The target was an MbtH-like domain-containing protein from Streptomyces, or possibly one domain of it. Its binding site lay mainly across strands and neighbouring loops, and mixed aromatic, aliphatic and charged side chains.

Target sequence: MKCSARLTNSFAGEWELYVVTDGTSLDWPEHSFERTAPVPTLQERADALALLGYSVADEVAWEWQEIPSGVMDRVELLASVNVQPMGGAA

Starting binder, a nanobody: QVQLQESGGGLVQAGGSLRLSCAASGNISSIEWEGWYRQAPGKEREFVAAIDHKGRTRYADSVKGRFTISRDNAKNTVYLQMNSLKPEDTAVYYCASDWLEYWGQGTQVTVSS

Modelled complex:
Amino acid sequence: MKCSARLTNSFAGEWELYVVTDGTSLDWPEHSFERTAPVPTLQERADALALLGYSVADEVAWEWQEIPSGVMDRVELLASVNVQPMGGAA
Amino acid sequence: QVQLQESGGGLVQAGGSLRLSCAASGNISSIEWEGWYRQAPGKEREFVAAIDHKGRTRYADSVKGRFTISRDNAKNTVYLQMNSLKPEDTAVYYCASDWLEYWGQGTQVTVSS
Repeated sequence: MKCSARLTNSFAGEWELYVVTDGTSLDWPEHSFERTAPVPTLQERADALALLGYSVADEVAWEWQEIPSGVMDRVELLASVNVQPMGGAA
Repeated sequence: QVQLQESGGGLVQAGGSLRLSCAASGNISSIEWEGWYRQAPGKEREFVAAIDHKGRTRYADSVKGRFTISRDNAKNTVYLQMNSLKPEDTAVYYCASDWLEYWGQGTQVTVSS
């Protein structure tokens, strides 16, 4: 079963990662990096996903887009990647 | 496909209140991001308010303290409570979801002085 992870700084510039699952958005696993910079590294993202019980699927490239929010003093971004539950998470 | 339907617009006196609703339907399990934008005649569409998947909110400076965005997940509906309305708030209000991929048709808000 494929799930998707999101990495974004759209709230107050702080970097956060969450996993979109079948449940309501209130139940989605999430991790805050508690910083506005630098952007989390690939290793930091992988470590956060592992804490949430997920790993990046066969696709290793995060897809980035800019969020057109009208905020002029920072760049707000959204990145996405396919993830899967870790096999040992049962 | 996600469909958005705005409602609740109308004519109101300055200082009054309105509540806009944005009901989402279609192939949805949850909405990641919903926002309200508005466009006055002769002006560009501008950001008003947004709510994220955790229920956190953000507002344009021109509406802070007067407008409140909220979400009812059971109804897949987002609300914009507009208090202390001013003639400058007159515009067509649009809701948008899923990082601005889906938009409603808009609802007119007119604030008379």

Residues are numbered sequentially along each chain, not by an antibody scheme. All structures and outcomes were computed, with predictions of the interface standing in for experiments. Each design was made from, and compared with, the best one so far, called the reference. Residues belong to the binder unless marked as the target's.

## Design 1

With I31→F/K54→D/W99→E, predicted binding was far weaker, and no reliable pose emerged. K54 in CDR2 had formed a salt bridge with target E30, which aspartate would tend to repel. W99 in CDR3 had covered target S10, I67 and L78, a largely greasy patch ill suited to glutamate. I31 in CDR1 had only grazed target S25, so the other edits were likelier causes.

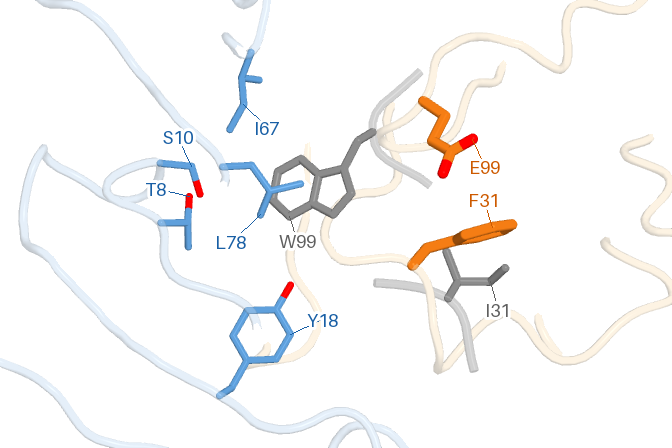
W99→E and I31→F laid onto the earlier pose near target I67 and L78, with old side chains gray, new ones orange and target residues blue. Throughout, dashed lines are the polar contacts of just the one model drawn; some don't hold up in repeat predictions, and the text doesn't count them.

## Design 2

S30→H/H53→F/K54→N left predicted binding about the same. In CDR1, H30 touched target V20 in place of serine's contacts with target S25 and W28. F53 in CDR2 kept an aromatic ring against target Y18 and W28, while N54 replaced the salt bridge to target E30 with a hydrogen bond. A neutral donor therefore seemed tolerable at 54. The reference stayed.

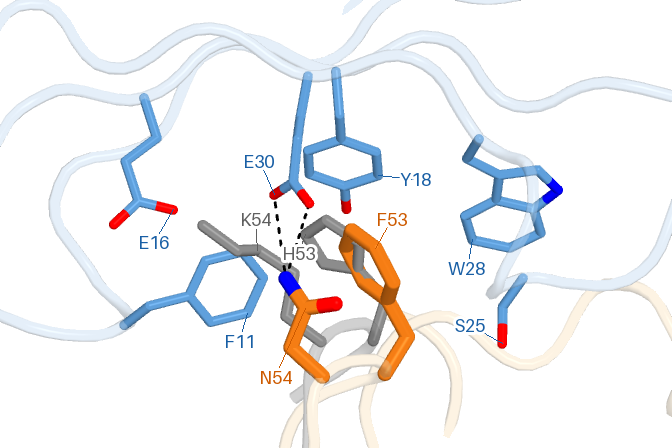
H53→F and K54→N with target Y18, W28 and E30.

## Design 3

Predicted binding was weaker for W33→F/R56→L/T57→N, which could not be docked with confidence. R56 in CDR2 had rested against target F11 and paired with target E16, and leucine could offer no such charge. This was the most evident loss, since W33 had lacked steady contact and T57 had only brushed target F11.

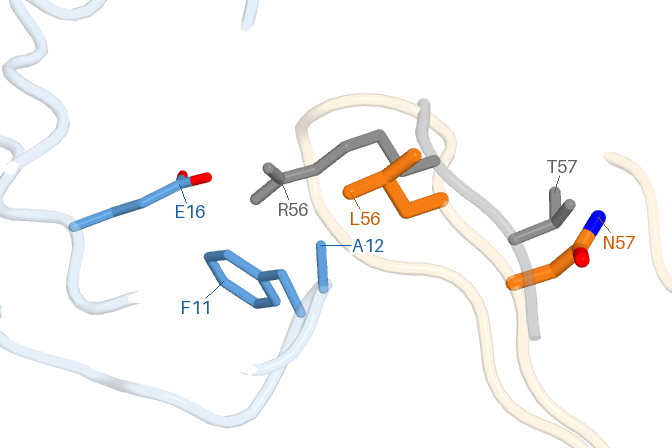
R56→L and T57→N with target F11, A12 and E16.

## Design 4

I51→M/R58→E, both in CDR2, strengthened predicted binding and became the reference. R58 had bonded to the backbone of target S10 and paired with target E76, but sat near the like-charged target R74. Glutamate reversed this, pairing with target R74 while lying close to target E76. It also leaned on target F11 and hydrogen-bonded to its backbone, which may have tipped the balance. M51 added only a faint touch on that residue, though its share was not isolated.

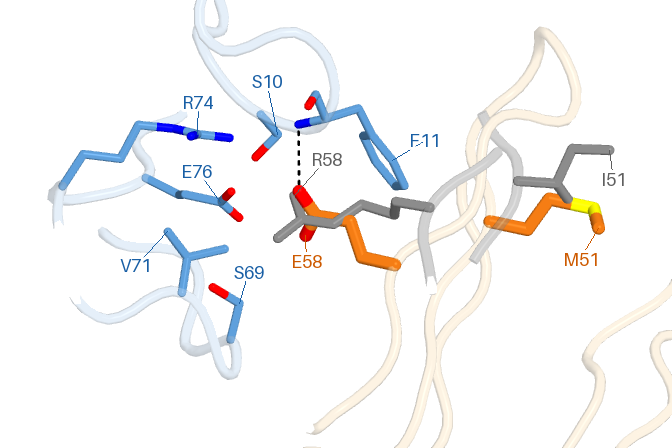
R58→E and I51→M with target F11, R74 and E76.

## Design 5

D52→R/K54→T made predicted binding far weaker and left the pose uncertain. D52 had lain against target F11, and K54 had reached the carboxylates of target E16 and E30. Threonine was probably too short to stand in for lysine, while arginine may have crowded the space beside the target's ring.

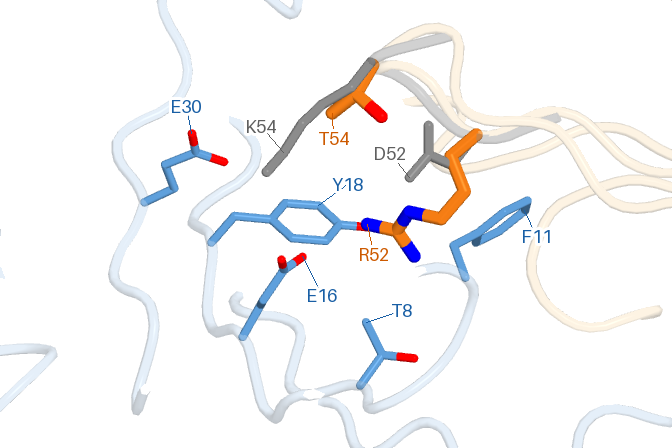
D52→R and K54→T laid onto the earlier pose near target F11, E16 and E30.

## Design 6

For H53→F/R56→K/E58→R, predicted binding was far weaker. F53 kept the aromatic contacts, though not the backbone bond to target S25, and K56 still paired with target E16. R58 regained target E76, but again faced target R74 and lost the bond to target F11's backbone. The result agreed with design 4 in favouring glutamate at 58, although the other edits may have added to the cost.

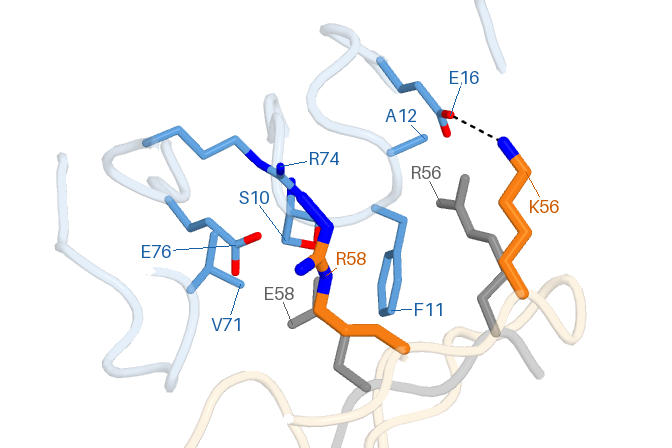
E58→R and R56→K with target F11, E16, R74 and E76.

## Design 7

The CDR1 edits I28→A/I31→N/E32→D gave stronger predicted binding and were carried forward. Like the glutamate before it, D32 paired with target R6, hydrogen-bonded to target Y18 and touched target W28. A28 made no steady contact, and N31 only skimmed target S25. Elsewhere, D98 gained a salt bridge to target R6 and W33 reached target I67, while S30 and E58 lost bonds to the target's backbone. The shorter acid may have drawn the surfaces closer, but no edit could be credited alone.

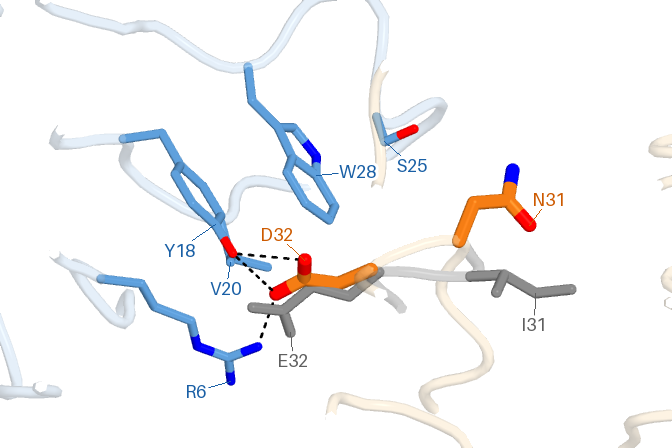
E32→D and I31→N with target R6, Y18, S25 and W28.

## Design 8

Predicted binding became far weaker with A50→T/H53→F in CDR2. F53 preserved histidine's contacts and added target E30. T50 lost alanine's light touch on target F11, W33 left that ring too, and framework residues Y37 and F47 came away from target P68. Since F53 had been tolerated in design 2, the branched threonine was the likelier cause, perhaps by displacing its neighbours.

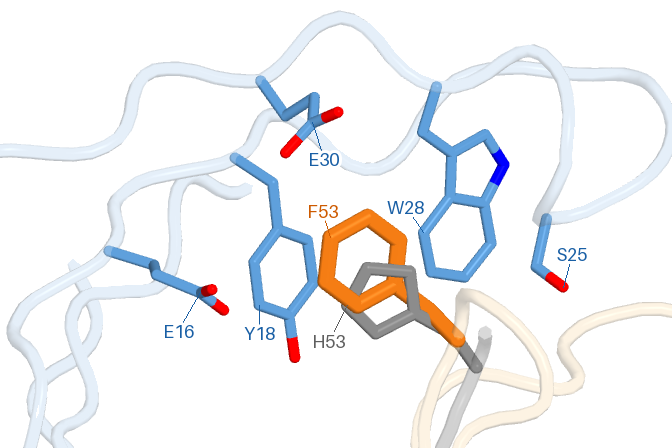
H53→F with target Y18, S25, W28 and E30.

## Design 9

W33→L/E58→D weakened predicted binding. Tryptophan in CDR1 had spanned target F11 and I67, whereas leucine reached only the former. D58 kept its contact with target F11 but lost target V71, and remained near the like-charged target E76. Both smaller side chains apparently gave up useful reach.

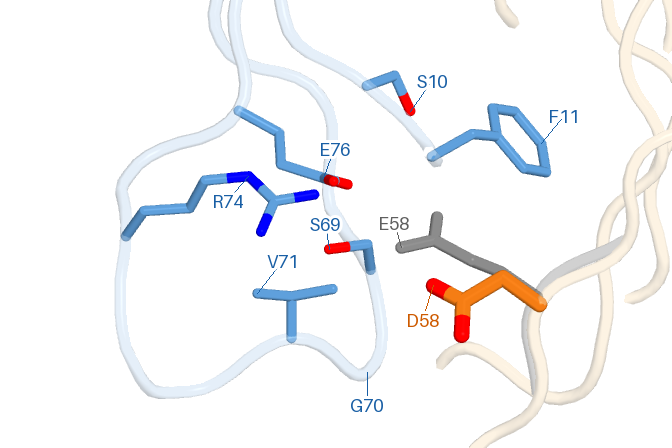
E58→D with target F11, V71, R74 and E76.

## Design 10

K54→E/L100→I resulted in far weaker predicted binding, with no dependable pose. An acid now replaced the lysine that had paired with target E16 and E30, making repulsion a plausible cause, as in design 1. L100 in CDR3 had rested on target I67, and isoleucine's different branching may also have mattered.

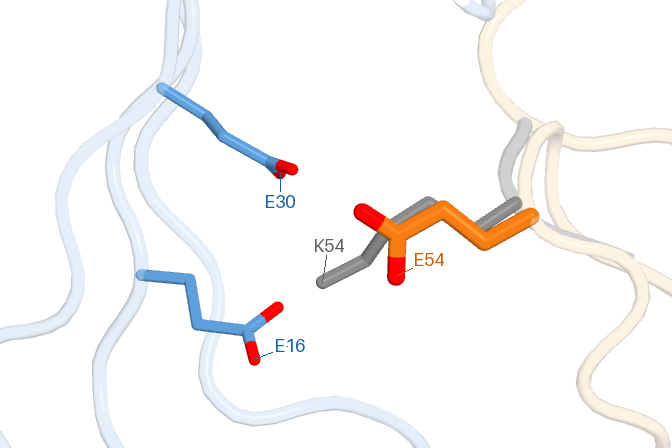
K54→E laid onto the earlier pose near target E16 and E30.

## Design 11

With D32→N/D52→T, predicted binding was far weaker and the binder could not be placed reliably. Asparagine had the size of D32 but lacked the charge for its salt bridge to target R6. Threonine removed another acid, beside target F11. Either change could have been responsible.

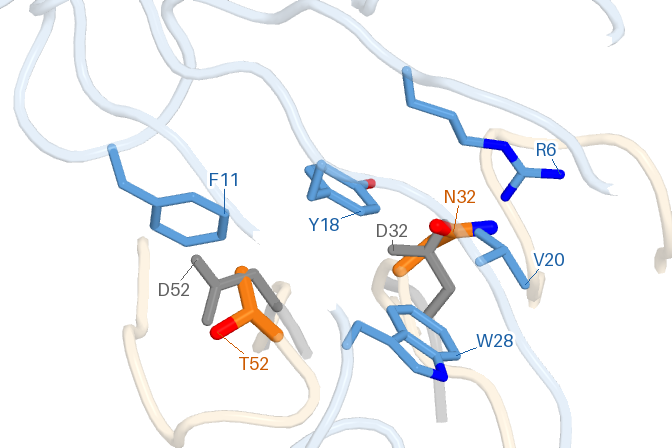
D32→N and D52→T laid onto the earlier pose near target R6, F11 and Y18.

## Design 12

D52→K/E58→F/W99→F produced far weaker predicted binding. The pose shifted, and K52 gained a hydrogen bond to target S10 and a salt bridge to target E16. F58 met target F11 and A12 but lost target V71. F99 kept target I67 and L78, yet lacked the indole NH with which tryptophan had bonded to target Y18. Y37 and F47 also left target P68. The new contacts evidently did not repay these losses.

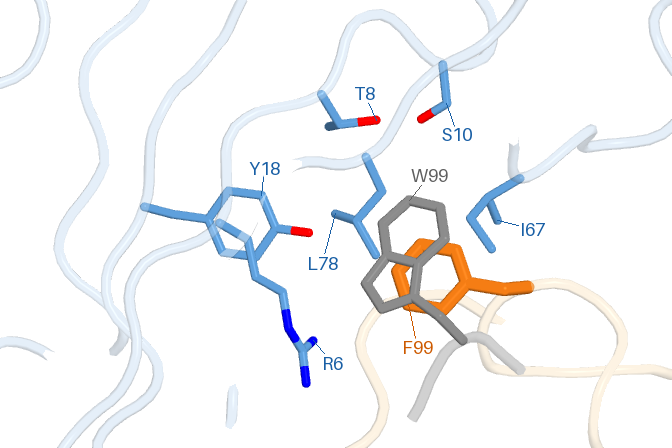
W99→F with target Y18, I67 and L78.

## Design 13

Predicted binding was far weaker for the CDR2 edits D52→M/T57→S/Y59→T. Methionine left target F11 and only skirted target T8, S10 and E16, while neither S57 nor T59 made steady contact. W33 lost target F11 and I67, and F47 lost target P68. The edits may have unsettled the loop and the aromatic surface beside it.

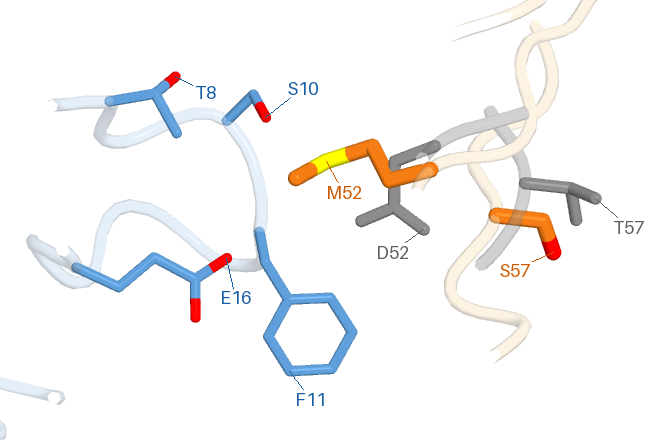
D52→M and T57→S with target S10, F11 and E16.

## Design 14

R56→T/E58→G left predicted binding far weaker. T56 still met target F11 but could not form arginine's salt bridge to target E16. Glycine, having no side chain, gave up target V71 and most contact with target F11, and F47 lost target G70. Long side chains appeared to suit both positions.

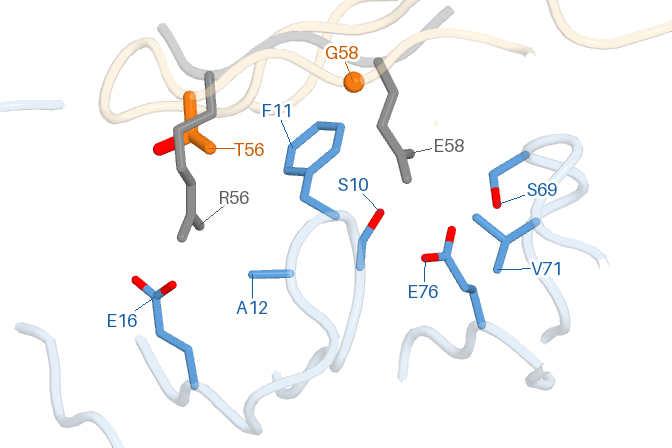
E58→G and R56→T with target F11, E16 and V71.

## Design 15

After D52→E/D98→N, predicted binding was essentially unchanged, and the reference was kept. E52 lay against target F11 as aspartate had, and N98 in CDR3 held target R6 by a hydrogen bond instead of a salt bridge. W33 lost target I67 and K54 lost target E16, at no evident net cost. Glutamate was the only replacement at 52 not accompanied by a large decline, a hint of an acid preference that the contacts did not explain.

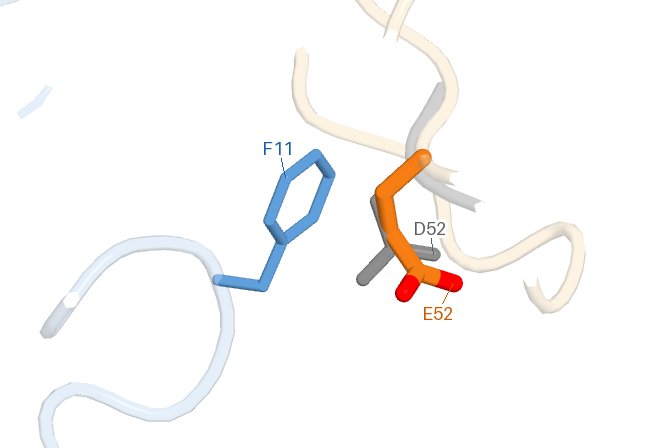
D52→E with target F11.

## Design 16

Stronger predicted binding followed S29→E/W33→Y in CDR1, and this design became the reference. Position 29 had no steady contact before or after, and tyrosine spanned target F11 and I67 as tryptophan had. E58 lost target V71 but recovered its salt bridge to target R74 and its bond to target F11's backbone, while Y37 lost a bond to target P68's backbone. The smaller ring may have let CDR2 settle better, though an effect of E29 could not be excluded.

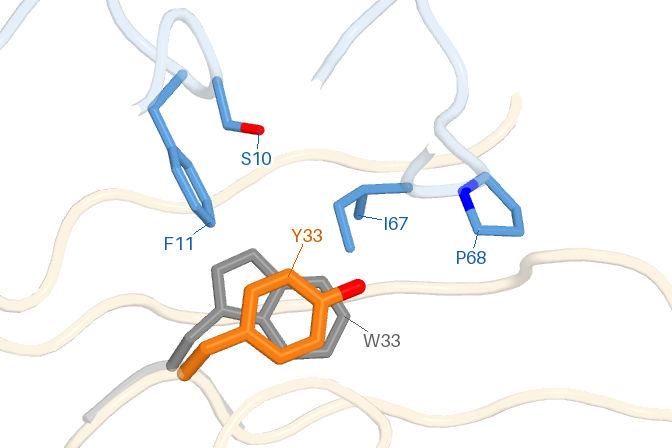
W33→Y with target F11, I67 and P68.

## Design 17

N31→L/E58→D gave weaker predicted binding. Position 31 stayed peripheral, with leucine just brushing target W28. D58 bonded to the backbone of target G70, but lost target R74 and the bond to target F11 while remaining near target E76. As in design 9, aspartate seemed too short to replace glutamate.

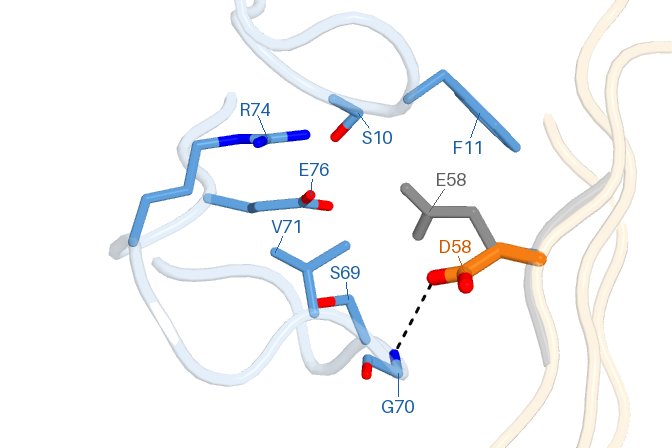
E58→D with target F11, G70, R74 and E76.

## Design 18

With T57→S/L100→V, predicted binding was far weaker. Valine lost leucine's contact with target I67 and only glanced off target Q65 and P68. S57 grazed target F11 much as threonine had, yet E58 next door lost its salt bridge and backbone bond. Reduced reach at 100 was a plausible cause, but S57 had also appeared in design 13 and could not be cleared.

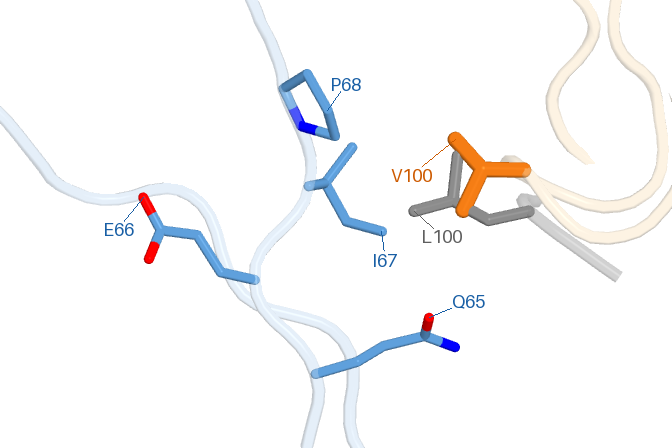
L100→V with target Q65, I67 and P68.

## What the predictions favoured

Design 16 was the best overall, with a confidently modelled interface and far stronger predicted binding than the start. It carried I28→A/S29→E/I31→N/E32→D/W33→Y/I51→M/R58→E.

Final sequence: QVQLQESGGGLVQAGGSLRLSCAASGNAESNDYEGWYRQAPGKEREFVAAMDHKGRTEYADSVKGRFTISRDNAKNTVYLQMNSLKPEDTAVYYCASDWLEYWGQGTQVTVSS

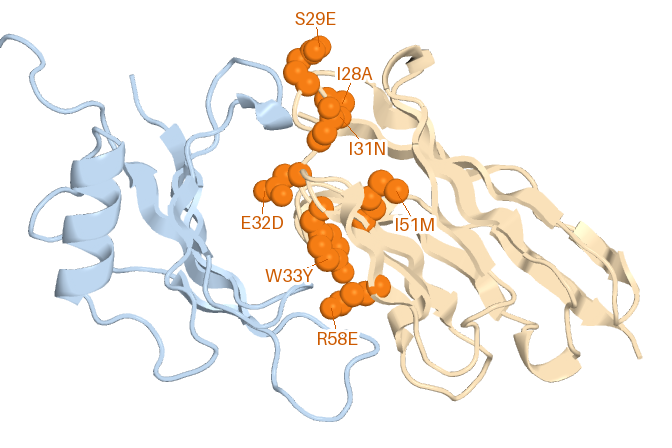
The final complex, with the target pale blue, the binder pale orange and side chains that differ from the start as orange spheres.

The predictions favoured a binder that surrounded target F11 with Y33, a small A50, an acid at 52, R56 and E58. Target I67 and its neighbours suited large hydrophobic partners: Y33, W99 and L100 on the isoleucine itself, and framework Y37 and F47 on target P68. A ring at 53 suited target Y18 and W28.

Around these contacts, the favoured charges were aspartate at 32 for target R6, lysine at 54 for target E30, arginine at 56 for target E16, and glutamate at 58 for target R74. Neutral asparagine appeared tolerable at 54 and 98.

Because edits always came in groups, preferences at single positions remained inferences. With that limit, the predictions argued against acids at 54 or 99, neutral residues at 32 or 56, a bulkier residue at 50, removing the acid at 52, and replacing E58, W99 or L100.